Client: The target is a pentapeptide repeat-containing protein from Actinomycetes, possibly a single domain of it: MSGSYFSEASAIQADFHGTDLFMADLSDADLRGAQFAQANLTGSDLTNALLADEDGTNAANFRGAVADATTKWPTDFDPAQAGVEDVTDSASEMANSTDE

The starting antibody Fv, with its heavy chain (HC) and light chain (LC) each numbered sequentially, is: VH: EVQLVQSGAEVKKPGESLKISCKGSGYDFENFFIGWVRQMPGKGLEWMGIIDPYDSDTRYSPSFQGQVTISADKSISTAYLQWSSLKASDTAMYYCARASVFSKYNTFDIWGQGTMVTVSS VL: DIQMTQSPSTLSASVGDRVTITCRASQSINSYLAWYQQRPGKAPKLLIYKASTLRSGVPSRFSGSGSGTEFTLTISSLQPDDFATYYCQHYNYKTRRITFGQGTKVEIK

This is the structural model for those sequences.
């Protein structure tokens, strides 16, 4: 799924558990109810994606997803609050640990 | 139907403990924060704290830190507000309300009906 | 922490009046402000979020405006069900702290 094009797609309740979505284009996609546990969202684009109904029901689940500073999110979305792990520092730490 | 249903009114004496509950239904409970709000008789709304039921990460208002315990059991879709030793000044209406876990403009879109707690000699 | 101050504290109005309530933040909060209505003996109800976005099912006579430090709630033509107390609320997403204004009571003249 790395580099996949999903722009404007309907992926309601899609199971992306553990999926590699590196640099995927999810912009403007309907992602309500989609499951992103352990998904790799580093470099992906979720600009304007629909993540929940207006009342917050049918929300996508980002708990345990990974992203980095290059991941693009919808306006007013807070990935840290939603349980997304920012692996920018972890990737740096992993690179440093391989010297040891 | 999305609902938060709170436990019934309580009449207690100073020094007694109390745990009141807030049960969510009709939605995925662990995908929303639960906040607690106090309203003293004839007064405005005071935010007490907020919990993420997924991992029990809890944030308290400075005014309530150490005064109450907020907890949740996501397996039964229930949040709790708890006192170890009630005071007469704890007499108030207590509301629970839910908020989205991912919005920067977080709001309480669904409220419980309230639990009246009366603490008197 | 950010302070939220509402004015007026109380206002008297008649059915059909245009009502305006102000909320001022002690520092800029961009548009991260909500408005709630609380009728006597009832739980609060969300009316407006993100300063100006009307919640689904809220009558169109309610509107919100403002950004930064000054915000208004307007009721274009007051109805009998609108006699209530109104609260503004800010959420600080960096700390997860919530602040309510002190409330504005709208009473029948």
């Amino acid at each position: 799924m790395s580099g996949s094009y999903f722009s404007e797609a309907s992926a309601i309740q899609a199971d992306f558990h553990g999926t590699d979505l590196f640099m995927a284009d999810l912009s403007d996609a309907d992602l309500r109810g989609a499951q992103f546990a352990q998904a790799n969202l580093t470099g992906s684009d979720l600009t304007n994606a629909l993540l929940a109904d207006e009342d917050g029901t049918n929300a996508a689940n980002f708990r345990g997803a990974v992203a980095d500073a290059t991941t693009k999110w919808p306006t007013d979305f807070d990935p840290a609050q939603a349980g997304v792990e920012d692996v920018t520092d972890s990737a740096s730490e992993m690179a440093n640990s391989t010297d040891e | 139907e999305v609902q938060l249903v709170q436990s019934g009114a309580e009449v207690k004496k100073p020094g007694e403990s109390l745990k009141i509950s807030c049960k969510g239904s009709g939605y995925d409970f662990e995908n929303f924060f639960i906040g607690w709000v106090r309203q003293m008789p004839g007064k405005g709304l005071e935010w007490m704290g907020i919990i993420d039921p997924y991992d029990s990460d809890t944030r308290y208002s400075p005014s309530f830190q150490g005064q109450v315990t907020i907890s949740a059991d996501k397996s039964i879709s229930t949040a709790y507000l708890q006192w170890s030793s009630l005071k007469a000044s704890d007499t108030a209406m207590y509301y629970c309300a839910r908020a989205s876990v991912f919005s920067k403009y977080n709001t309480f879109d669904i409220w419980g009906q309230g639990t009246m707690v009366t603490v008197s000699s | 922490d950010i302070q939220m101050t509402q004015s007026p504290s109380t206002l008297s109005a008649s059915v059909g009046d245009r009502v305006t309530i102000t909320c001022r933040a002690s520092q800029s909060i961009n548009s991260y402000l909500a408005w709630y209505q609380q009728r006597p003996g009832k739980a609060p109800k969300l009316l407006i979020y993100k300063a100006s976005t009307l919640r689904s099912g809220v009558p169109s006579r309610f509107s919100g405006s403002g950004s930064g430090t000054e915000f208004t709630l307007t009721i274009s033509s007051l109805q009998p069900d609108d006699f209530a107390t109104y609260y503004c609320q800010h959420y600080n997403y960096k700390t997860r702290r919530i602040t309510f204004g002190q409330g504005t009571k709208v009473e029948i003249k």

Consultant: All complexes here are modeled, and every binding outcome is a prediction drawn from those models rather than a measurement.

Client: What happens with LC R55K + LC R96Y?

Consultant: The calculation strongly disfavors this variant. LC R55, in CDR-L2, has no steady contact with the target, and LC R96, in CDR-L3, only grazes target Q81. The variant has no reliable binding pose, so there are no new contacts to read, and neither mutation can be singled out. The starting design remains our reference, the best so far.

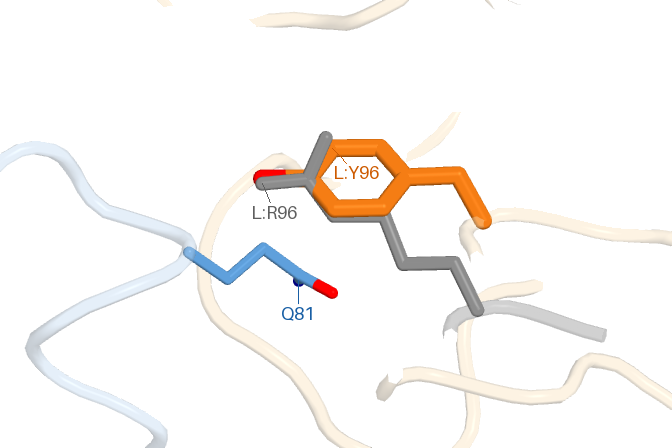
LC R96Y near target Q81, with the old side chain in gray, the new one in orange and the target in blue. Here and below, any dashes link polar atoms that lie close in one sampled model; only those that persist from model to model count as bonds in the text.

Client: How about HC E30L + HC Y105Q?

Consultant: That pair is expected to hurt badly. In the reference, HC E30 in CDR-H1 hydrogen-bonds to target R63 through its backbone, and HC Y105 in CDR-H3 rests against target D76. The model cannot place the variant with confidence. Removing a negative charge near the arginine or an aromatic surface beside the aspartate could each be costly, but their effects cannot be separated.

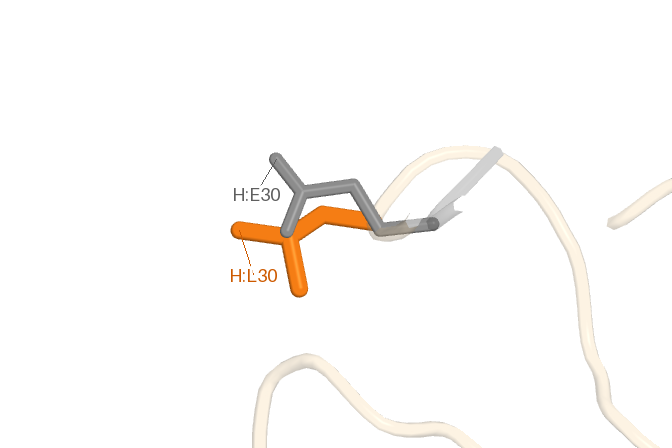
HC E30L, with no target residue close enough to be drawn.

Client: And LC Y32G?

Consultant: It is predicted to be very harmful. This CDR-L1 tyrosine hydrogen-bonds to target D76, and with glycine no dependable pose emerges. Glycine removes both the hydroxyl and the ring and makes the loop more flexible, so I infer that the tyrosine helps hold this part of the interface together.

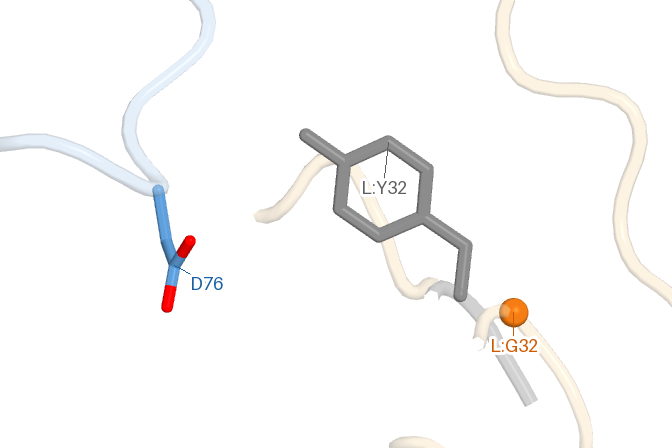
LC Y32G beside target D76.

Client: What does HC D28N do?

Consultant: It is heavily disfavored by the calculation. HC D28, in CDR-H1, has no persistent target contact in the reference, yet swapping its carboxylate for a similarly sized neutral amide leaves the pose uncertain. The contacts do not explain this result.

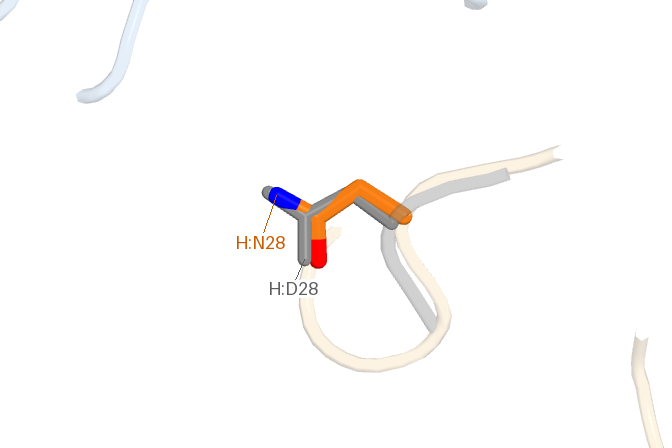
HC D28N, with no target residue near enough to appear.

Client: What about LC R96P?

Consultant: Expect it to hurt a great deal. The arginine only brushes target Q81, but the proline variant has no convincing pose. Both variants that replace this arginine fare poorly, so it may support the CDR-L3 loop or its neighbors, though that is an inference. The starting design is still the reference.

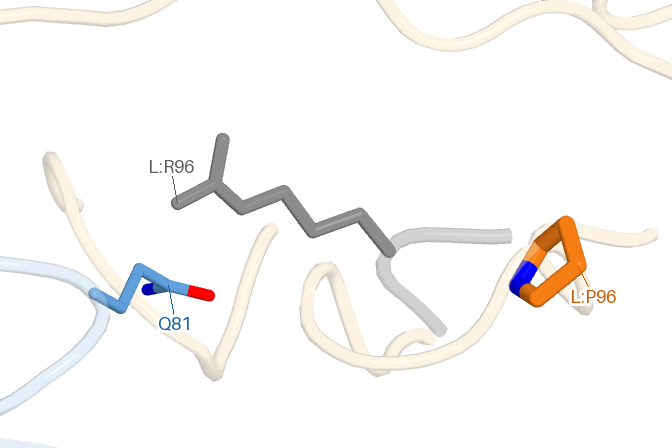
LC R96P near target Q81, with the variant laid onto the earlier design's pose.

Client: How does HC F102L fare?

Consultant: The calculation strongly favors it. In CDR-H3, the phenylalanine lies against target L51, A52, A59, F77 and A82, and makes a backbone-to-backbone hydrogen bond with target D78. Leucine keeps target L51, A59 and F77 and adds F62, while the other two alanine contacts and the backbone bond drop away. Both side chains are hydrophobic, so the likely difference is shape: a smaller, branched one may settle into this nonpolar pocket better than a flat ring. This variant becomes the reference.

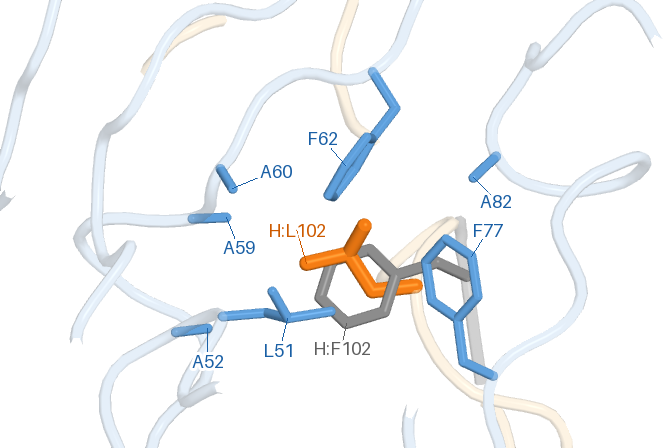
HC F102L among target L51, A52, A59, A60, F62, F77 and A82.

Client: What comes of HC F32Y + HC S103F?

Consultant: Together they are predicted to be very helpful. In CDR-H1, HC F32 leans on target A59, whereas the tyrosine hydrogen-bonds to the backbone of target G56, N58 and A59. In CDR-H3, HC F103 keeps the backbone hydrogen bond that serine makes to target Q81 and adds nonpolar contact with target A52. Elsewhere, HC L102 picks up the backbone bond to target D78, and LC Y49 meets target E54. This variant alone cannot tell us which mutation matters more. Both carry forward into the new reference.

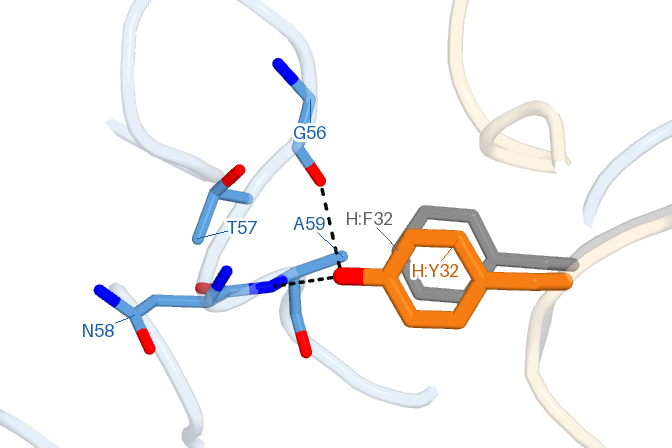
HC F32Y alongside target G56, T57, N58 and A59.

Client: And HC D52E + HC F103Y?

Consultant: This variant is expected to hurt substantially. HC D52, in CDR-H2, forms a salt bridge with target R63; the longer glutamate keeps it and also presses against that arginine. HC Y103 retains the backbone bond to target Q81 but loses the contact with target A52, and HC V101 loses its backbone bond to target A82. Either the extra length or the added hydroxyl might shift the fit. Retaining a salt bridge is evidently no guarantee of a good prediction.

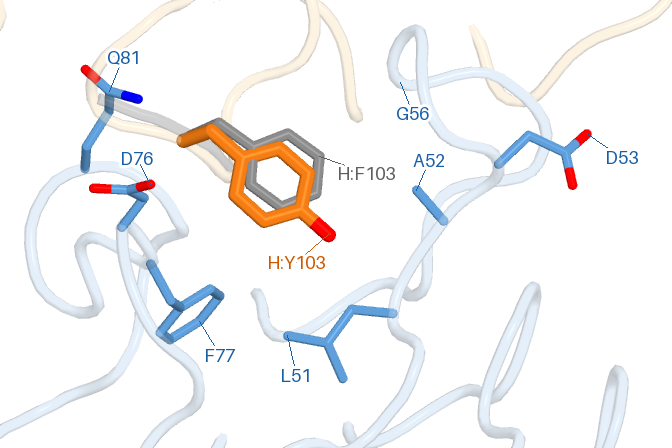
HC F103Y with target L51, A52, D53, G56, D76, F77 and Q81.

Client: What about HC D28V + HC Y32K?

Consultant: The pair is predicted to be highly harmful. In the current reference, HC D28 hydrogen-bonds to target N61, which a valine side chain cannot do. HC K32 reaches only the backbone of target G56, giving up the tyrosine's bonds to N58 and A59. HC N31 also loses its hold on target A60 and N61, and HC V101 stops packing against target A82. Much of CDR-H1 seems to loosen, though I cannot divide the blame between the mutations.

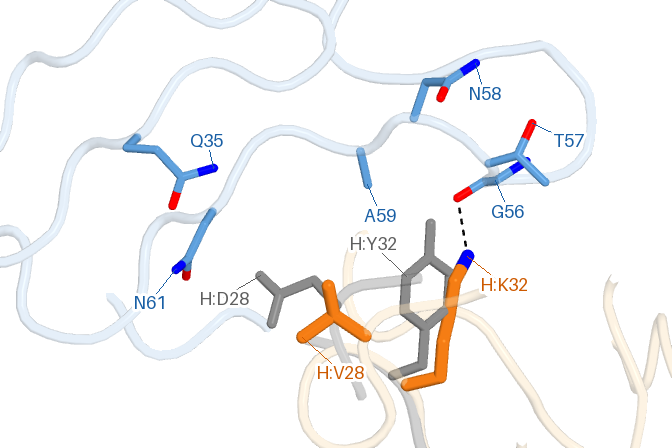
HC D28V + HC Y32K near target Q35, G56, T57, N58, A59 and N61.

Client: How does LC Y49F come out?

Consultant: It is predicted to be harmless, with no real gain. This framework tyrosine lies against target E54 and D55, and phenylalanine does the same, while HC Y32 adds a contact with target A59. The ring appears sufficient in this setting. The reference keeps its tyrosine.

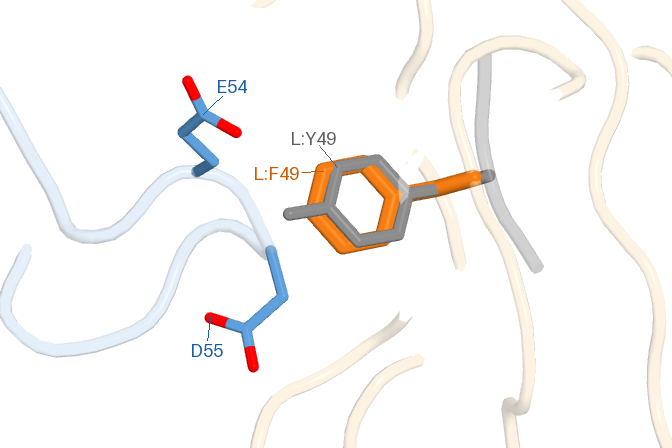
LC Y49F next to target E54 and D55.

Client: And LC K50Q?

Consultant: The calculation disfavors it. This CDR-L2 lysine forms a salt bridge with target D76 in the starting design, though it only skims that residue in the reference. Glutamine hydrogen-bonds to it, and new contacts appear from LC Y32 to target D76 and from LC R55 to target D55. Those gains do not explain the decline. Possibly a positive charge is useful near this acidic surface even without close contact.

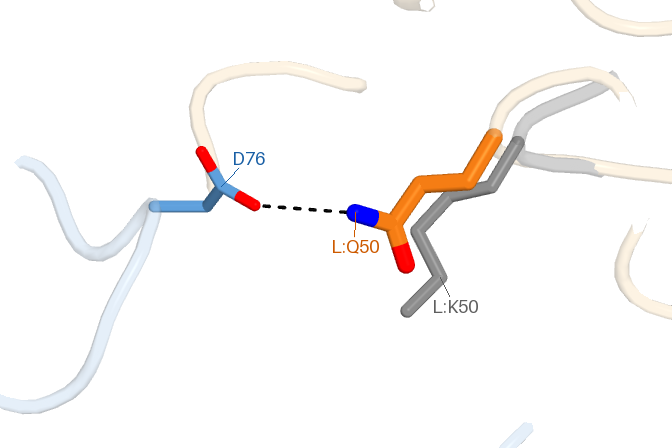
LC K50Q beside target D76.

Client: What is the effect of HC R98T?

Consultant: It is expected neither to help nor to hurt. At the base of CDR-H3, the arginine makes only glancing contact with target T57, and the shorter threonine has no lasting contact. HC D109 comes to lie against target D55, while LC Y93 loses touch with target D78. The arginine seems to contribute little in this setting, and the reference is unchanged.

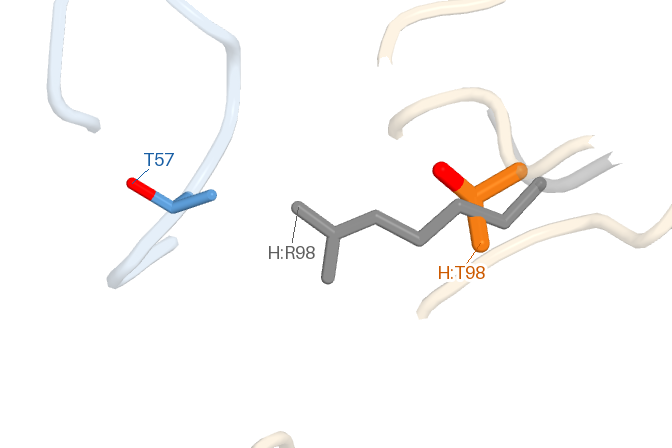
HC R98T near target T57.

Client: What about HC Y32F?

Consultant: This reversion is predicted to be harmless, leaving things about level. The hydrogen bonds to the backbone of target G56, N58 and A59 disappear, and the ring sits against G56 and A59 instead. So the hydroxyl looks dispensable. Because the variant still carries HC F103, it also suggests that HC S103F supplies most of the earlier pair's gain. HC Y32 stays in the reference.

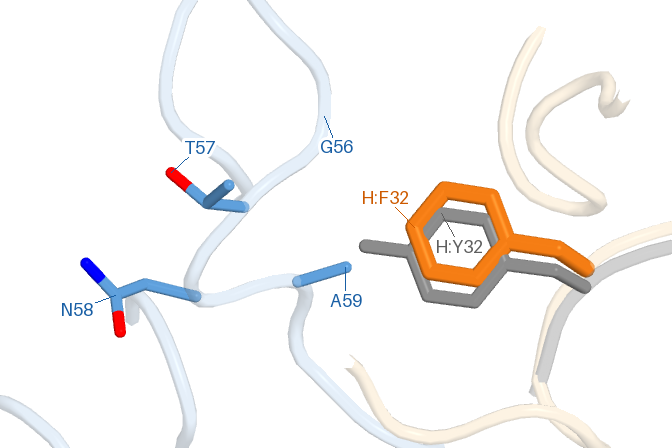
HC Y32F with target G56, T57, N58 and A59.

Client: How about HC D28H + HC N31K?

Consultant: That combination is sharply disfavored by the calculation. In the reference, HC D28 hydrogen-bonds to target N61, while HC N31 rests on that same residue and bonds to the backbone of target A60. With both replaced, the model finds no trustworthy pose. Larger side chains may crowd this stretch, or the lysine may be repelled by target R63, but neither idea is tested separately.

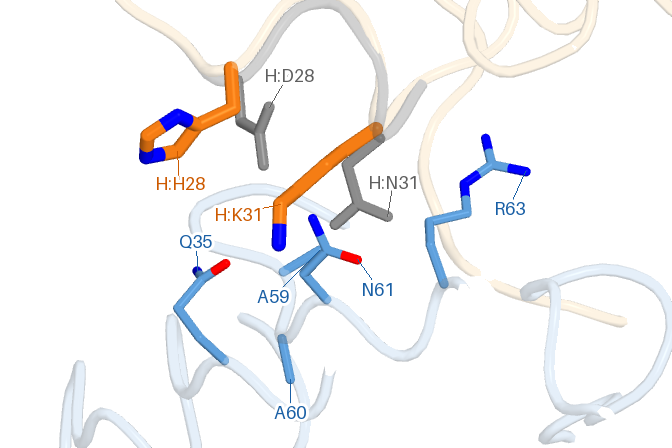
HC D28H + HC N31K near target Q35, A59, A60, N61 and R63, with the variant laid onto the earlier design's pose.

Client: And HC D109F?

Consultant: It is expected to help. This CDR-H3 aspartate hydrogen-bonds to target T57, but it also sits close to the like-charged target D55. Phenylalanine removes that charge and lies against target E54 and D55. HC V2 now touches target T57, HC Y32 packs against target A59, and LC S56 hydrogen-bonds to target E54. The bond from HC D28 to target N61 is lost, as is the contact between HC V101 and target R63. Relief of repulsion, together with the new packing, plausibly outweighs those losses. This variant becomes the reference.

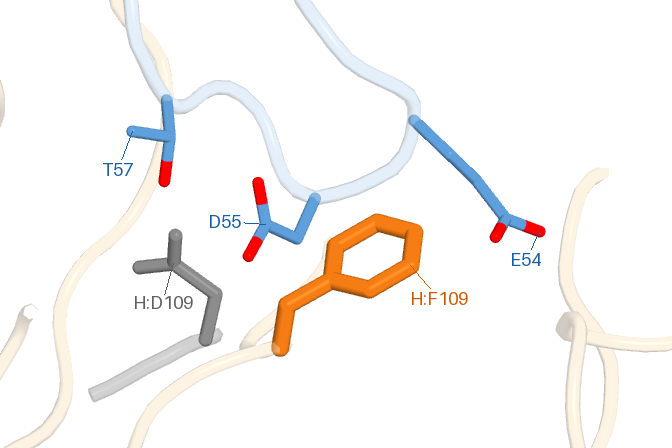
HC D109F beside target E54, D55 and T57.

Client: Which design is best overall?

Consultant: That last reference, carrying HC F32Y + HC F102L + HC S103F + HC D109F. The calculation strongly favors it over the start, and its modeled interface is confident. Its sequence is: VH: EVQLVQSGAEVKKPGESLKISCKGSGYDFENYFIGWVRQMPGKGLEWMGIIDPYDSDTRYSPSFQGQVTISADKSISTAYLQWSSLKASDTAMYYCARASVLFKYNTFFIWGQGTMVTVSS VL: DIQMTQSPSTLSASVGDRVTITCRASQSINSYLAWYQQRPGKAPKLLIYKASTLRSGVPSRFSGSGSGTEFTLTISSLQPDDFATYYCQHYNYKTRRITFGQGTKVEIK

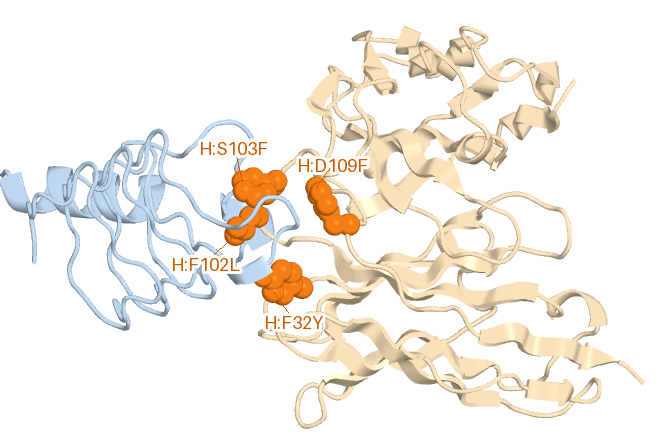
The whole final complex, with the target in pale blue, the binder in pale orange and the side chains that differ from the start as orange spheres.

Client: What does this target want from a binder?

Consultant: The predictions favor an interface centered on CDR-H3. Leucine suits HC 102, in the pocket formed by target L51, A59, F62 and F77, and phenylalanine suits HC 103. The backbone of HC 101 to 104 hydrogen-bonds to target D76, D78, Q81 and A82, so that loop's shape is probably worth preserving.

Around this core, they favor aromatic rings at HC 32, beside target G56 and A59, and at HC 109 and LC 49, beside the acidic target E54 and D55. Tyrosine and phenylalanine do about equally well at HC 32 and LC 49. Target D76 is well served by LC Y32, with a positive LC K50 nearby, and target R63 by the salt bridge from HC D52.

The predictions argue against a negative charge next to target D55, against stripping the side chain from LC 32, and against replacing HC D28 or LC R96, however slight their contacts look. Mutations at HC 30, 31, 52 and 105 and at LC 55 appear only in disfavored pairs, so they call for caution, though their individual effects remain unknown.